The target is UPF0102 protein ELI_05985 from Erythrobacter litoralis.

Target sequence: MKRQIAERSGRDGERRAALWLRAKGWSILAQRVKTPRGEIDLVAKRGKLVAFVEVKWRKTRAELDHAIDEYRLSRVAAAAEAIAHDYAQDGEDYRIDVILLAPGSFPRHIANAWQP

Starting antibody Fv, numbered sequentially along each chain: VH: QVQLVQSGAEVKKPGSSVKVSCKASGGNSIYYIYNWVRQAPGQGLEWMGGIYIILDKANYAQKFQGRVTITADKSTSTAYMELSSLRSEDTAVYYCARPEEELQDYEFVLAVWGQGTTVTVSS VL: QSVLTQPPSASGTPGQRVTISCSGSSSDLRYLVINWYQQLPGTAPKLLIYDNNQRPSGVPDRFSGSKSGTSASLAISGLQSEDEADYYCAASPRSSPVLVFGGGIKLTVL

Modelled complex:
Amino acid sequence: MKRQIAERSGRDGERRAALWLRAKGWSILAQRVKTPRGEIDLVAKRGKLVAFVEVKWRKTRAELDHAIDEYRLSRVAAAAEAIAHDYAQDGEDYRIDVILLAPGSFPRHIANAWQP
Amino acid sequence: QVQLVQSGAEVKKPGSSVKVSCKASGGNSIYYIYNWVRQAPGQGLEWMGGIYIILDKANYAQKFQGRVTITADKSTSTAYMELSSLRSEDTAVYYCARPEEELQDYEFVLAVWGQGTTVTVSS
Amino acid sequence: QSVLTQPPSASGTPGQRVTISCSGSSSDLRYLVINWYQQLPGTAPKLLIYDNNQRPSGVPDRFSGSKSGTSASLAISGLQSEDEADYYCAASPRSSPVLVFGGGIKLTVL
């Protein structure tokens, strides 16, 4: 019961993030993409910019303060680099974005979250 | 290229309410967060709240929670800020502001500003 | 939480490099995106720096931003009399989609 609710909440969070991005004019190219360096939650594109998106969901807004860490983002960046050529073509740019979700608020979009 | 045009100056009595409008021109205007920032005479900038027009969902600064209501009209690309129970300390210039197109996803990067609306609260 | 502190004033002479600071008292500043605004007397604020160190179109390259630890800096090189203005840093906390301004700093040129 608790594990099934947590899994449904995580899948609902990714779906909400995808709908949020579509509402802002992004196209969702892929979801839950496996790479040799890990999994990418969402791949989105708007114009010539590709975003590799990490989605973080928490039960409360306060828990979002600790939802992102540098090691996790470095892993997402490595995974994105491994597959970037499949999504960002012809000199297109890519970046790593984070979407934070909690009940009772609209999503928090942190653009270009990985800057080594 | 995008312009934010605010409603005109207002003189209000203590205890009343004021509603300021901010109309955006240009395409895609409904896909931005529209922020309200005020500045009392001789004072600094103070964020009051913001709204995504497309979602009709607002967030507020804690200081203004319960006194400010931010709404939007999607069909006219207009955001509104209403401040109730006015006091003399609410005398300020009220600005609306948003990101520009290239910075759309930097939701609190205020690249485009309205001209400001002066609200004077006096008996 | 999420309080941004700026000195109330700073000064410089034309041609100098001036650095304006913005600091926080919490670890949240480490992960915040810092923006800078210039406000000339009698005008609306103008975006000067976004995403810690990026300049929007139309802002001269003599303005630069940086962030380290719990502080951020705006540097103005080749200071000009037109740079006399109020300067605000701003950031958004991770825990909530809100915006916080620093108290502002008045820069006087000569």

All structures and outcomes here are computed predictions, not experimental measurements.

The first step makes heavy-chain Y31S/I33V/K57W, and predicted affinity is far higher. Lys57 lay against target Phe106 alone, whereas Trp57 also reaches Arg16, Leu19, Trp20 and Pro107, a largely nonpolar patch well suited to an indole. Val33 sits against target Phe106, which Ile33 only grazed, and Ser31 trades the tyrosine's packing for a hydrogen bond to the target Ala23 backbone. The replacements share the credit, and this design becomes the template, the best so far, on which further steps build.

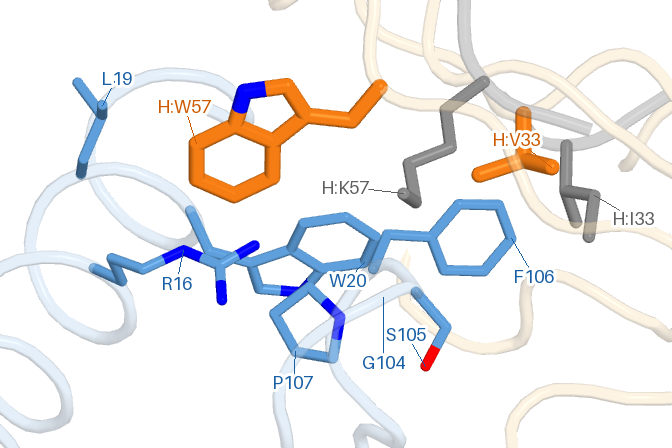
Heavy-chain K57W/I33V near target Leu19, Trp20 and Phe106, with old side chains gray, new ones orange and target residues blue. Each close-up shows one of several predicted models, with close polar atoms joined by dashes; a bond that most other predictions lack is treated as absent in the text.

With heavy-chain Q104E/Y106L/E107P, the Fv is predicted to bind much more weakly. In the template, Gln104 rests on target Lys24, Tyr106 on Ala111, and Glu107 on Trp20 while forming a salt bridge with Lys24. The variant cannot be placed reliably, so its contacts are unknown. Proline removes a charge and constrains CDR-H3, either of which might hurt. The template stays.

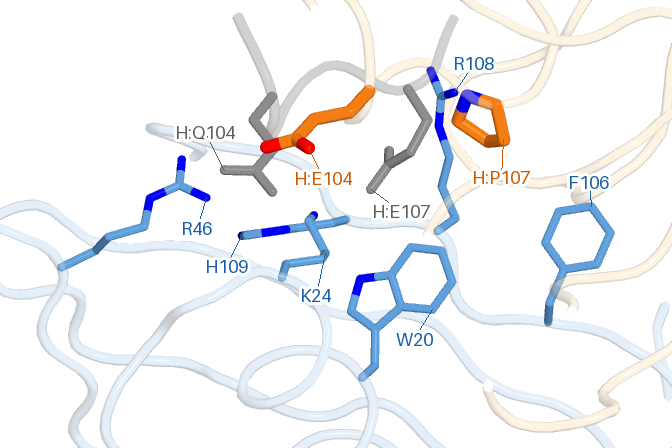
Heavy-chain E107P/Q104E with target Trp20, Lys24 and Arg46.

Heavy-chain A58T with light-chain V98I leaves predicted affinity about the same. Thr58 forms a main-chain hydrogen bond with target Phe106, which Ala58 only brushed, while heavy-chain Asp105 loses its salt bridge to target Lys24. Light-chain position 98 makes no stable contact as either residue. Neither replacement is kept.

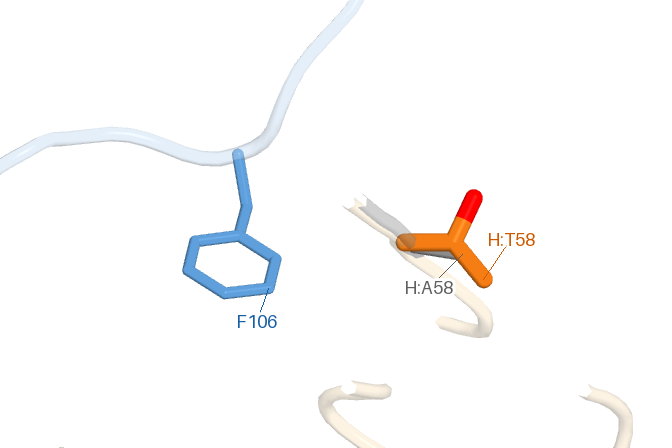
Heavy-chain A58T beside target Phe106.

Pairing heavy-chain Q104I with light-chain R94I gives a design that underperforms badly in silico. Ile104 lies against target Lys24 as glutamine did, and light-chain position 94 moves from target Ile110 to Ile68 and Leu100. These look like reasonable contacts for isoleucine, so the cost may lie elsewhere: heavy-chain Trp57 leaves target Trp20, and heavy-chain Asp105 loses its salt bridge to target Arg46. The pair is dropped.

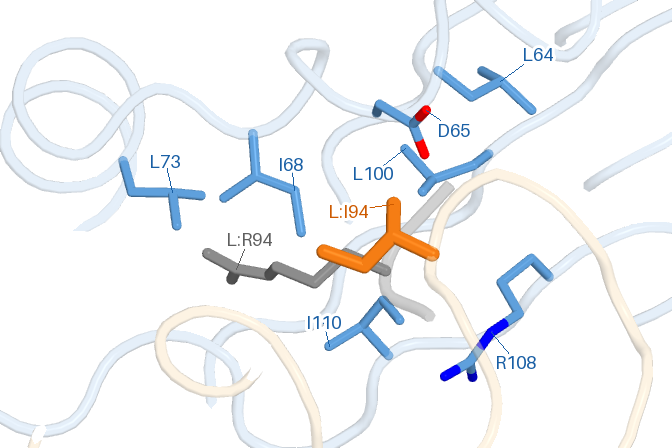
Light-chain R94I among target Ile68, Leu100 and Ile110.

Heavy-chain Y52F/W57F/Y106S makes little difference to predicted affinity. Phe52 gives up the tyrosine's hydrogen bonds to the target backbone but sits against Trp20, Ala23 and Lys24. Phe57 holds target Trp20 and Phe106, exchanging Arg16, Leu19 and Pro107 for Gly104 and Ser105. Ser106 scarcely reaches target Ala111, where the tyrosine rested. The smaller rings seem to preserve the central packing, though gains and losses could be cancelling. The template is unchanged.

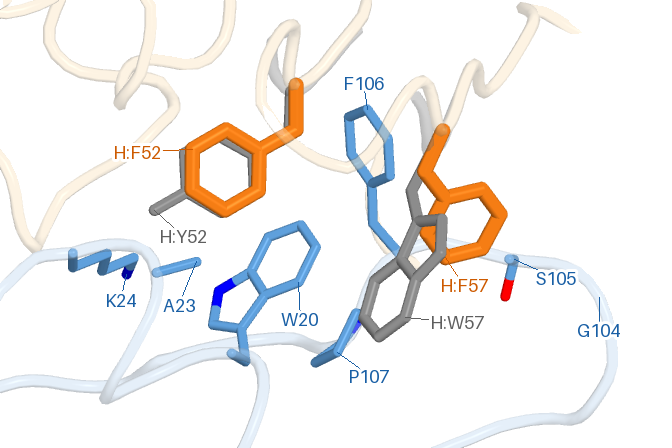
Heavy-chain W57F/Y52F with target Trp20, Ala23, Lys24 and Phe106.

For heavy-chain A58T/Q104I with light-chain P97T, predicted affinity is far lower. Pro97 nestles among target Arg61, Phe106, Pro107 and Arg108, but threonine retains only Phe106. Thr58 and Ile104 merely skim the target, and heavy-chain Ser31 and Tyr52 lose their hydrogen bonds to its backbone. Losing the proline's shape and rigidity is a plausible cause, though not an isolated one. Nothing is carried forward.

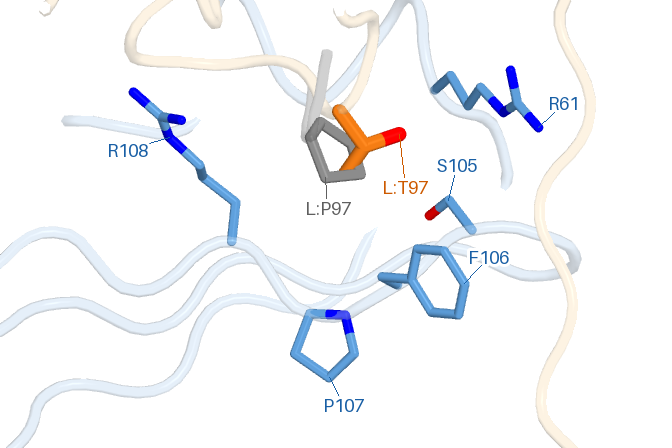
Light-chain P97T near target Arg61, Phe106, Pro107 and Arg108.

The next step, heavy-chain Q104I/E107D, is predicted to bind more tightly. Ile104 stays against target Lys24 and adds a hydrogen bond to it through its own backbone. The shorter Asp107 keeps the salt bridge to that lysine without the glutamate's packing against Trp20. Heavy-chain Tyr52 and Asp105 also settle onto target Lys24 and Trp26, respectively. Since Ile104 appeared in poor designs alongside Glu107, its effect may depend on its neighbours. This becomes the template.

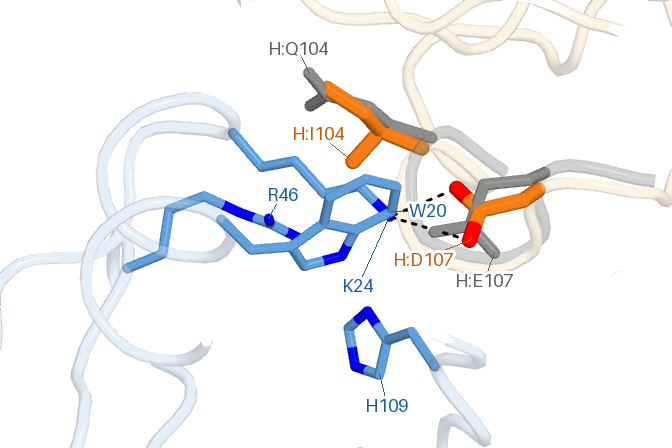
Heavy-chain E107D/Q104I around target Trp20, Lys24 and Arg46.

Heavy-chain L55V/N59M with light-chain S96D sharply lowers predicted affinity. Leu55 covers Leu19, Trp20 and Ala23 on a target helix, whereas the shorter valine hardly reaches Trp20. Met59 keeps target Phe106 but loses Ser105, and heavy-chain Tyr52 sheds packing against the helix. Asp96 gains a salt bridge to target Arg61, apparently too little to compensate. The template stands.

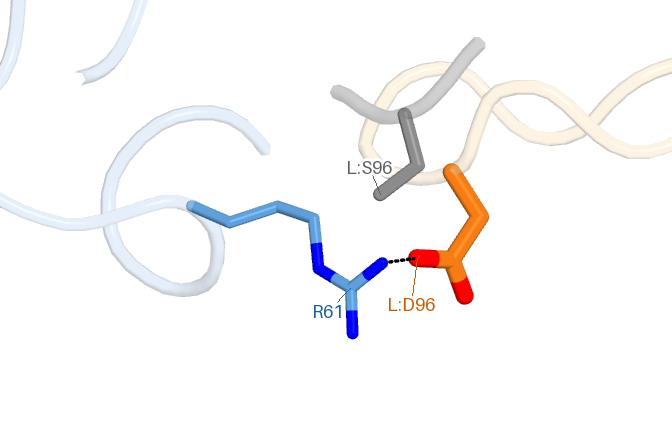
Light-chain S96D beside target Arg61.

Light-chain P93K/S95T/P97T underperforms in silico by a wide margin. Lys93 retains the backbone hydrogen bond to target Arg108 and adds a salt bridge to Asp65, while Thr95 extends the serine's packing to target Ile68 and Leu100. Thr97, however, almost loses the surface that proline occupied, and heavy-chain Asp105 and Tyr106 part from target Trp26 and Ala111. Suspicion again falls on P97T, without proof, and the set is discarded.

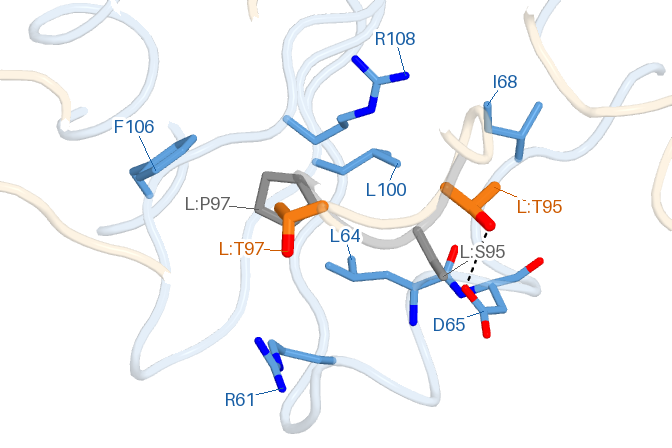
Light-chain S95T/P97T with target Arg61, Asp65, Phe106 and Arg108.

Heavy-chain Y52F on its own is predicted to bind slightly more tightly. The ring remains against target Trp20, Ala23 and Lys24, while the hydrogen bonds to the Ala23 and Lys24 backbone disappear and heavy-chain Leu55 slips off target Trp20. No new contact explains the gain; perhaps the hydroxyl's bonds did not quite repay the cost of removing it from water. Phe52 joins the template.

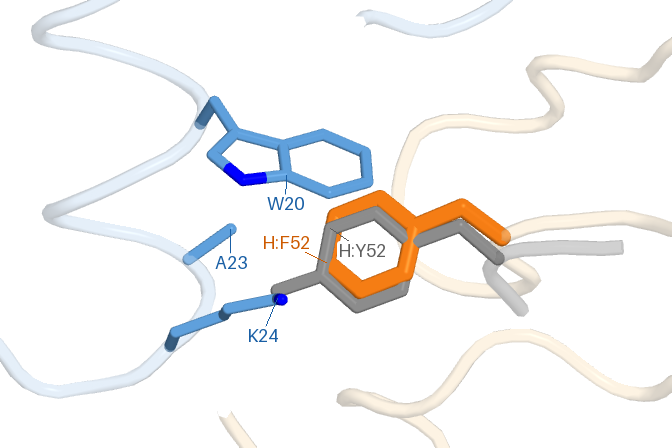
Heavy-chain Y52F against target Trp20, Ala23 and Lys24.

After light-chain Y31R, predicted affinity is essentially unchanged. Tyrosine leans on target Glu70, whereas arginine only brushes Asp65 and His66 and forms no salt bridge despite the nearby acids. The Glu70 contact therefore seems to contribute little. The template keeps its tyrosine.

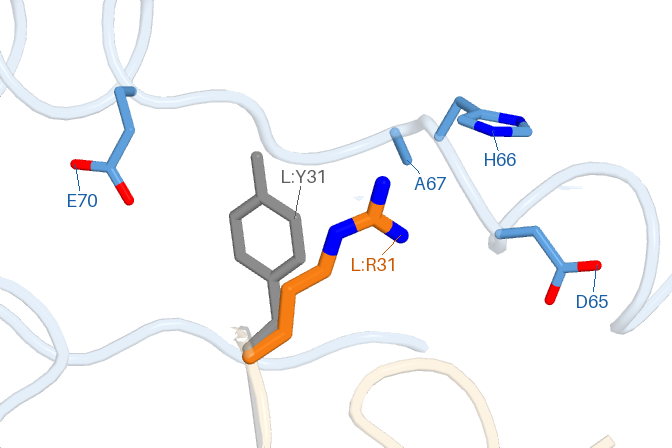
Light-chain Y31R near target Asp65, His66 and Glu70.

Combining heavy-chain F52L with light-chain Y31R/S95T yields a design predicted to bind far more weakly. Leu52 touches target Trp20 and Phe106 but abandons Ala23 and Lys24, and heavy-chain Leu55 and Trp57 both lose target Leu19. Arg31 swaps target Glu70 for hydrogen bonds to Asp65 and His66, and Thr95 engages target Leu64, Asp65, Ile68 and Leu100 where serine made little contact. Y31R was neutral alone, which points toward the lost ring, Thr95 or the combination. None is adopted.

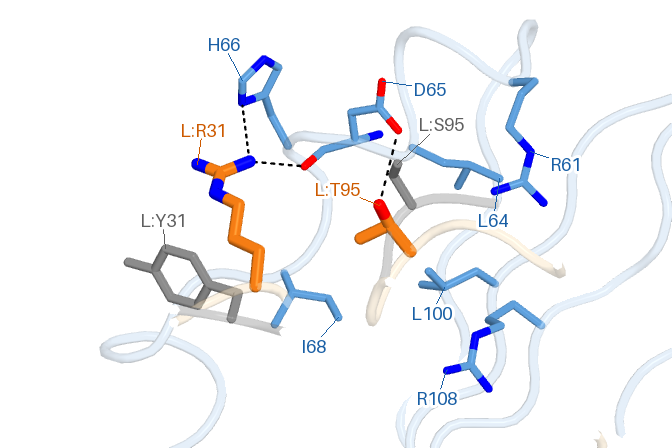
Light-chain S95T/Y31R with target Leu64, Asp65, His66 and Ile68.

Heavy-chain I104Q with light-chain R94I performs on a par with the template in silico. Gln104 lies on target Lys24 as isoleucine did, with hydrogen bonds to the lysine's backbone and to Arg46. Ile94 has only glancing contacts where arginine rested on target Ile110. This suggests that Ile104 is not essential once Asp107 is present, but the template is left as it is.

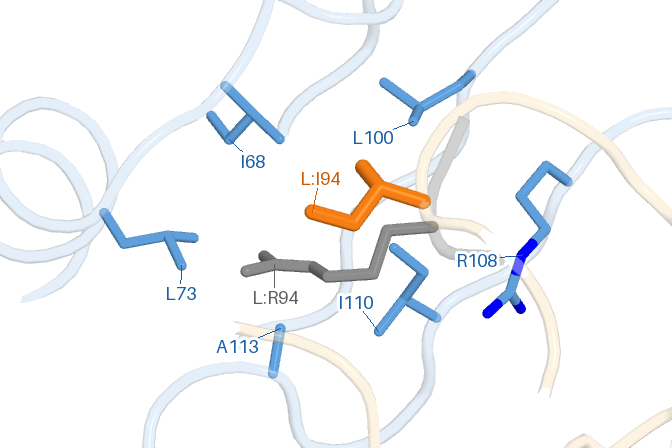
Light-chain R94I near target Ile68, Leu100, Arg108 and Ile110.

With heavy-chain V33Y/F52W/D107I, predicted affinity falls steeply. Tyr33 still meets target Phe106, but Trp52 leaves Trp20 and Ala23 to lie against Lys24 and Phe106, and Ile107 cannot make the aspartate's salt bridge to target Lys24. The whole pose shifts, and heavy-chain Ser31, Ile54 and Leu55 lose contacts with the helix. Added bulk and lost charge could both be responsible. The step is rejected.

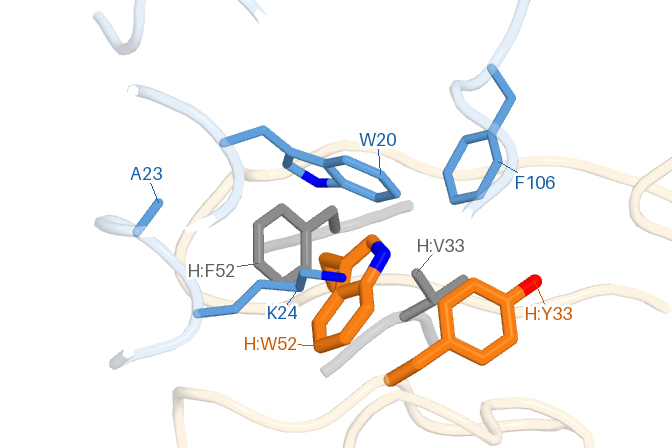
Heavy-chain F52W/V33Y with target Trp20, Ala23, Lys24 and Phe106.

Heavy-chain A58T with light-chain R94D is predicted to bind about as tightly as the template. Thr58, like alanine, only skims target Gly104 to Phe106. Asp94 gives up the arginine's packing against target Ile110 and makes only marginal contacts. That even a charge reversal is tolerated suggests light-chain position 94 is peripheral. Neither replacement is retained.

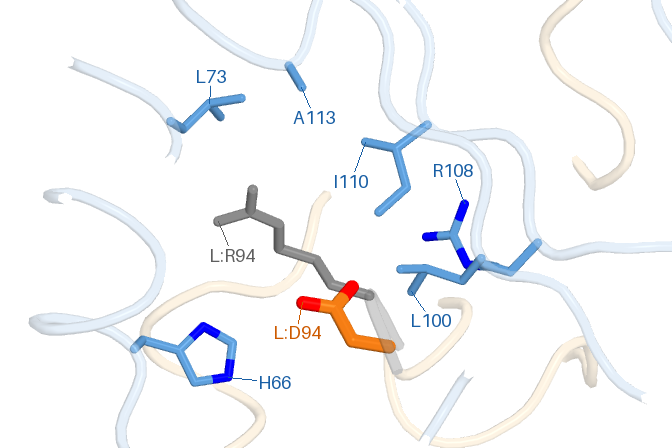
Light-chain R94D near target His66, Leu100, Arg108 and Ile110.

The best design overall carries heavy-chain Y31S/I33V/Y52F/K57W/Q104I/E107D with the original light chain. Its interface is modelled with confidence, and its predicted affinity is far higher than that of the starting Fv.

Final sequence: VH: QVQLVQSGAEVKKPGSSVKVSCKASGGNSISYVYNWVRQAPGQGLEWMGGIFIILDWANYAQKFQGRVTITADKSTSTAYMELSSLRSEDTAVYYCARPEEELIDYDFVLAVWGQGTTVTVSS VL: QSVLTQPPSASGTPGQRVTISCSGSSSDLRYLVINWYQQLPGTAPKLLIYDNNQRPSGVPDRFSGSKSGTSASLAISGLQSEDEADYYCAASPRSSPVLVFGGGIKLTVL

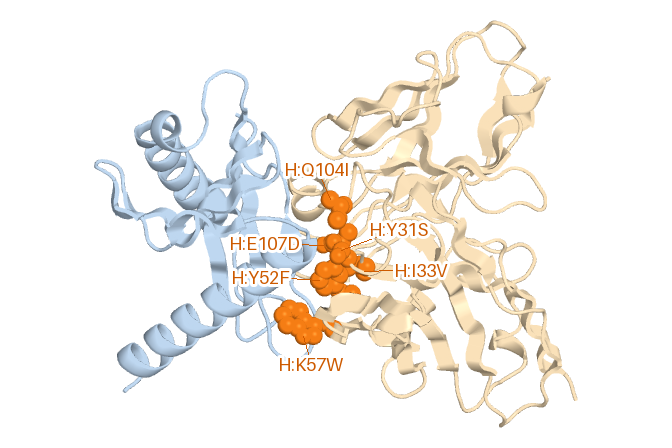
The final complex, with the target pale blue, the binder pale orange and side chains that differ from the start as orange spheres.

Against this target, the predictions favor nonpolar cover over the helical face of Leu19, Trp20, Ala23 and Lys24 and over the adjacent loop at Phe106. On the heavy chain, that means an aromatic ring at 57, phenylalanine slightly ahead of tyrosine at 52, and leucine at 55, supported by a small polar residue at 31 and valine at 33. They also favor acids facing the target's basic residues, with heavy-chain Asp105 against Arg46 and Arg95 and heavy-chain Asp107 against Lys24; alongside these, heavy-chain position 104 appears to accept isoleucine or glutamine. On the light chain, Pro97 is worth preserving against target Phe106 to Arg108, while positions 31, 94 and 98 look tolerant.

The changes to avoid, each seen only in combination, are shortening heavy-chain Leu55, placing leucine or tryptophan at heavy-chain 52, removing the acid at heavy-chain 107, and putting threonine at light-chain 95 or 97. The predictions favor keeping the helix covered and the CDR-H3 contacts intact over adding polar bonds around target Arg61 and Asp65.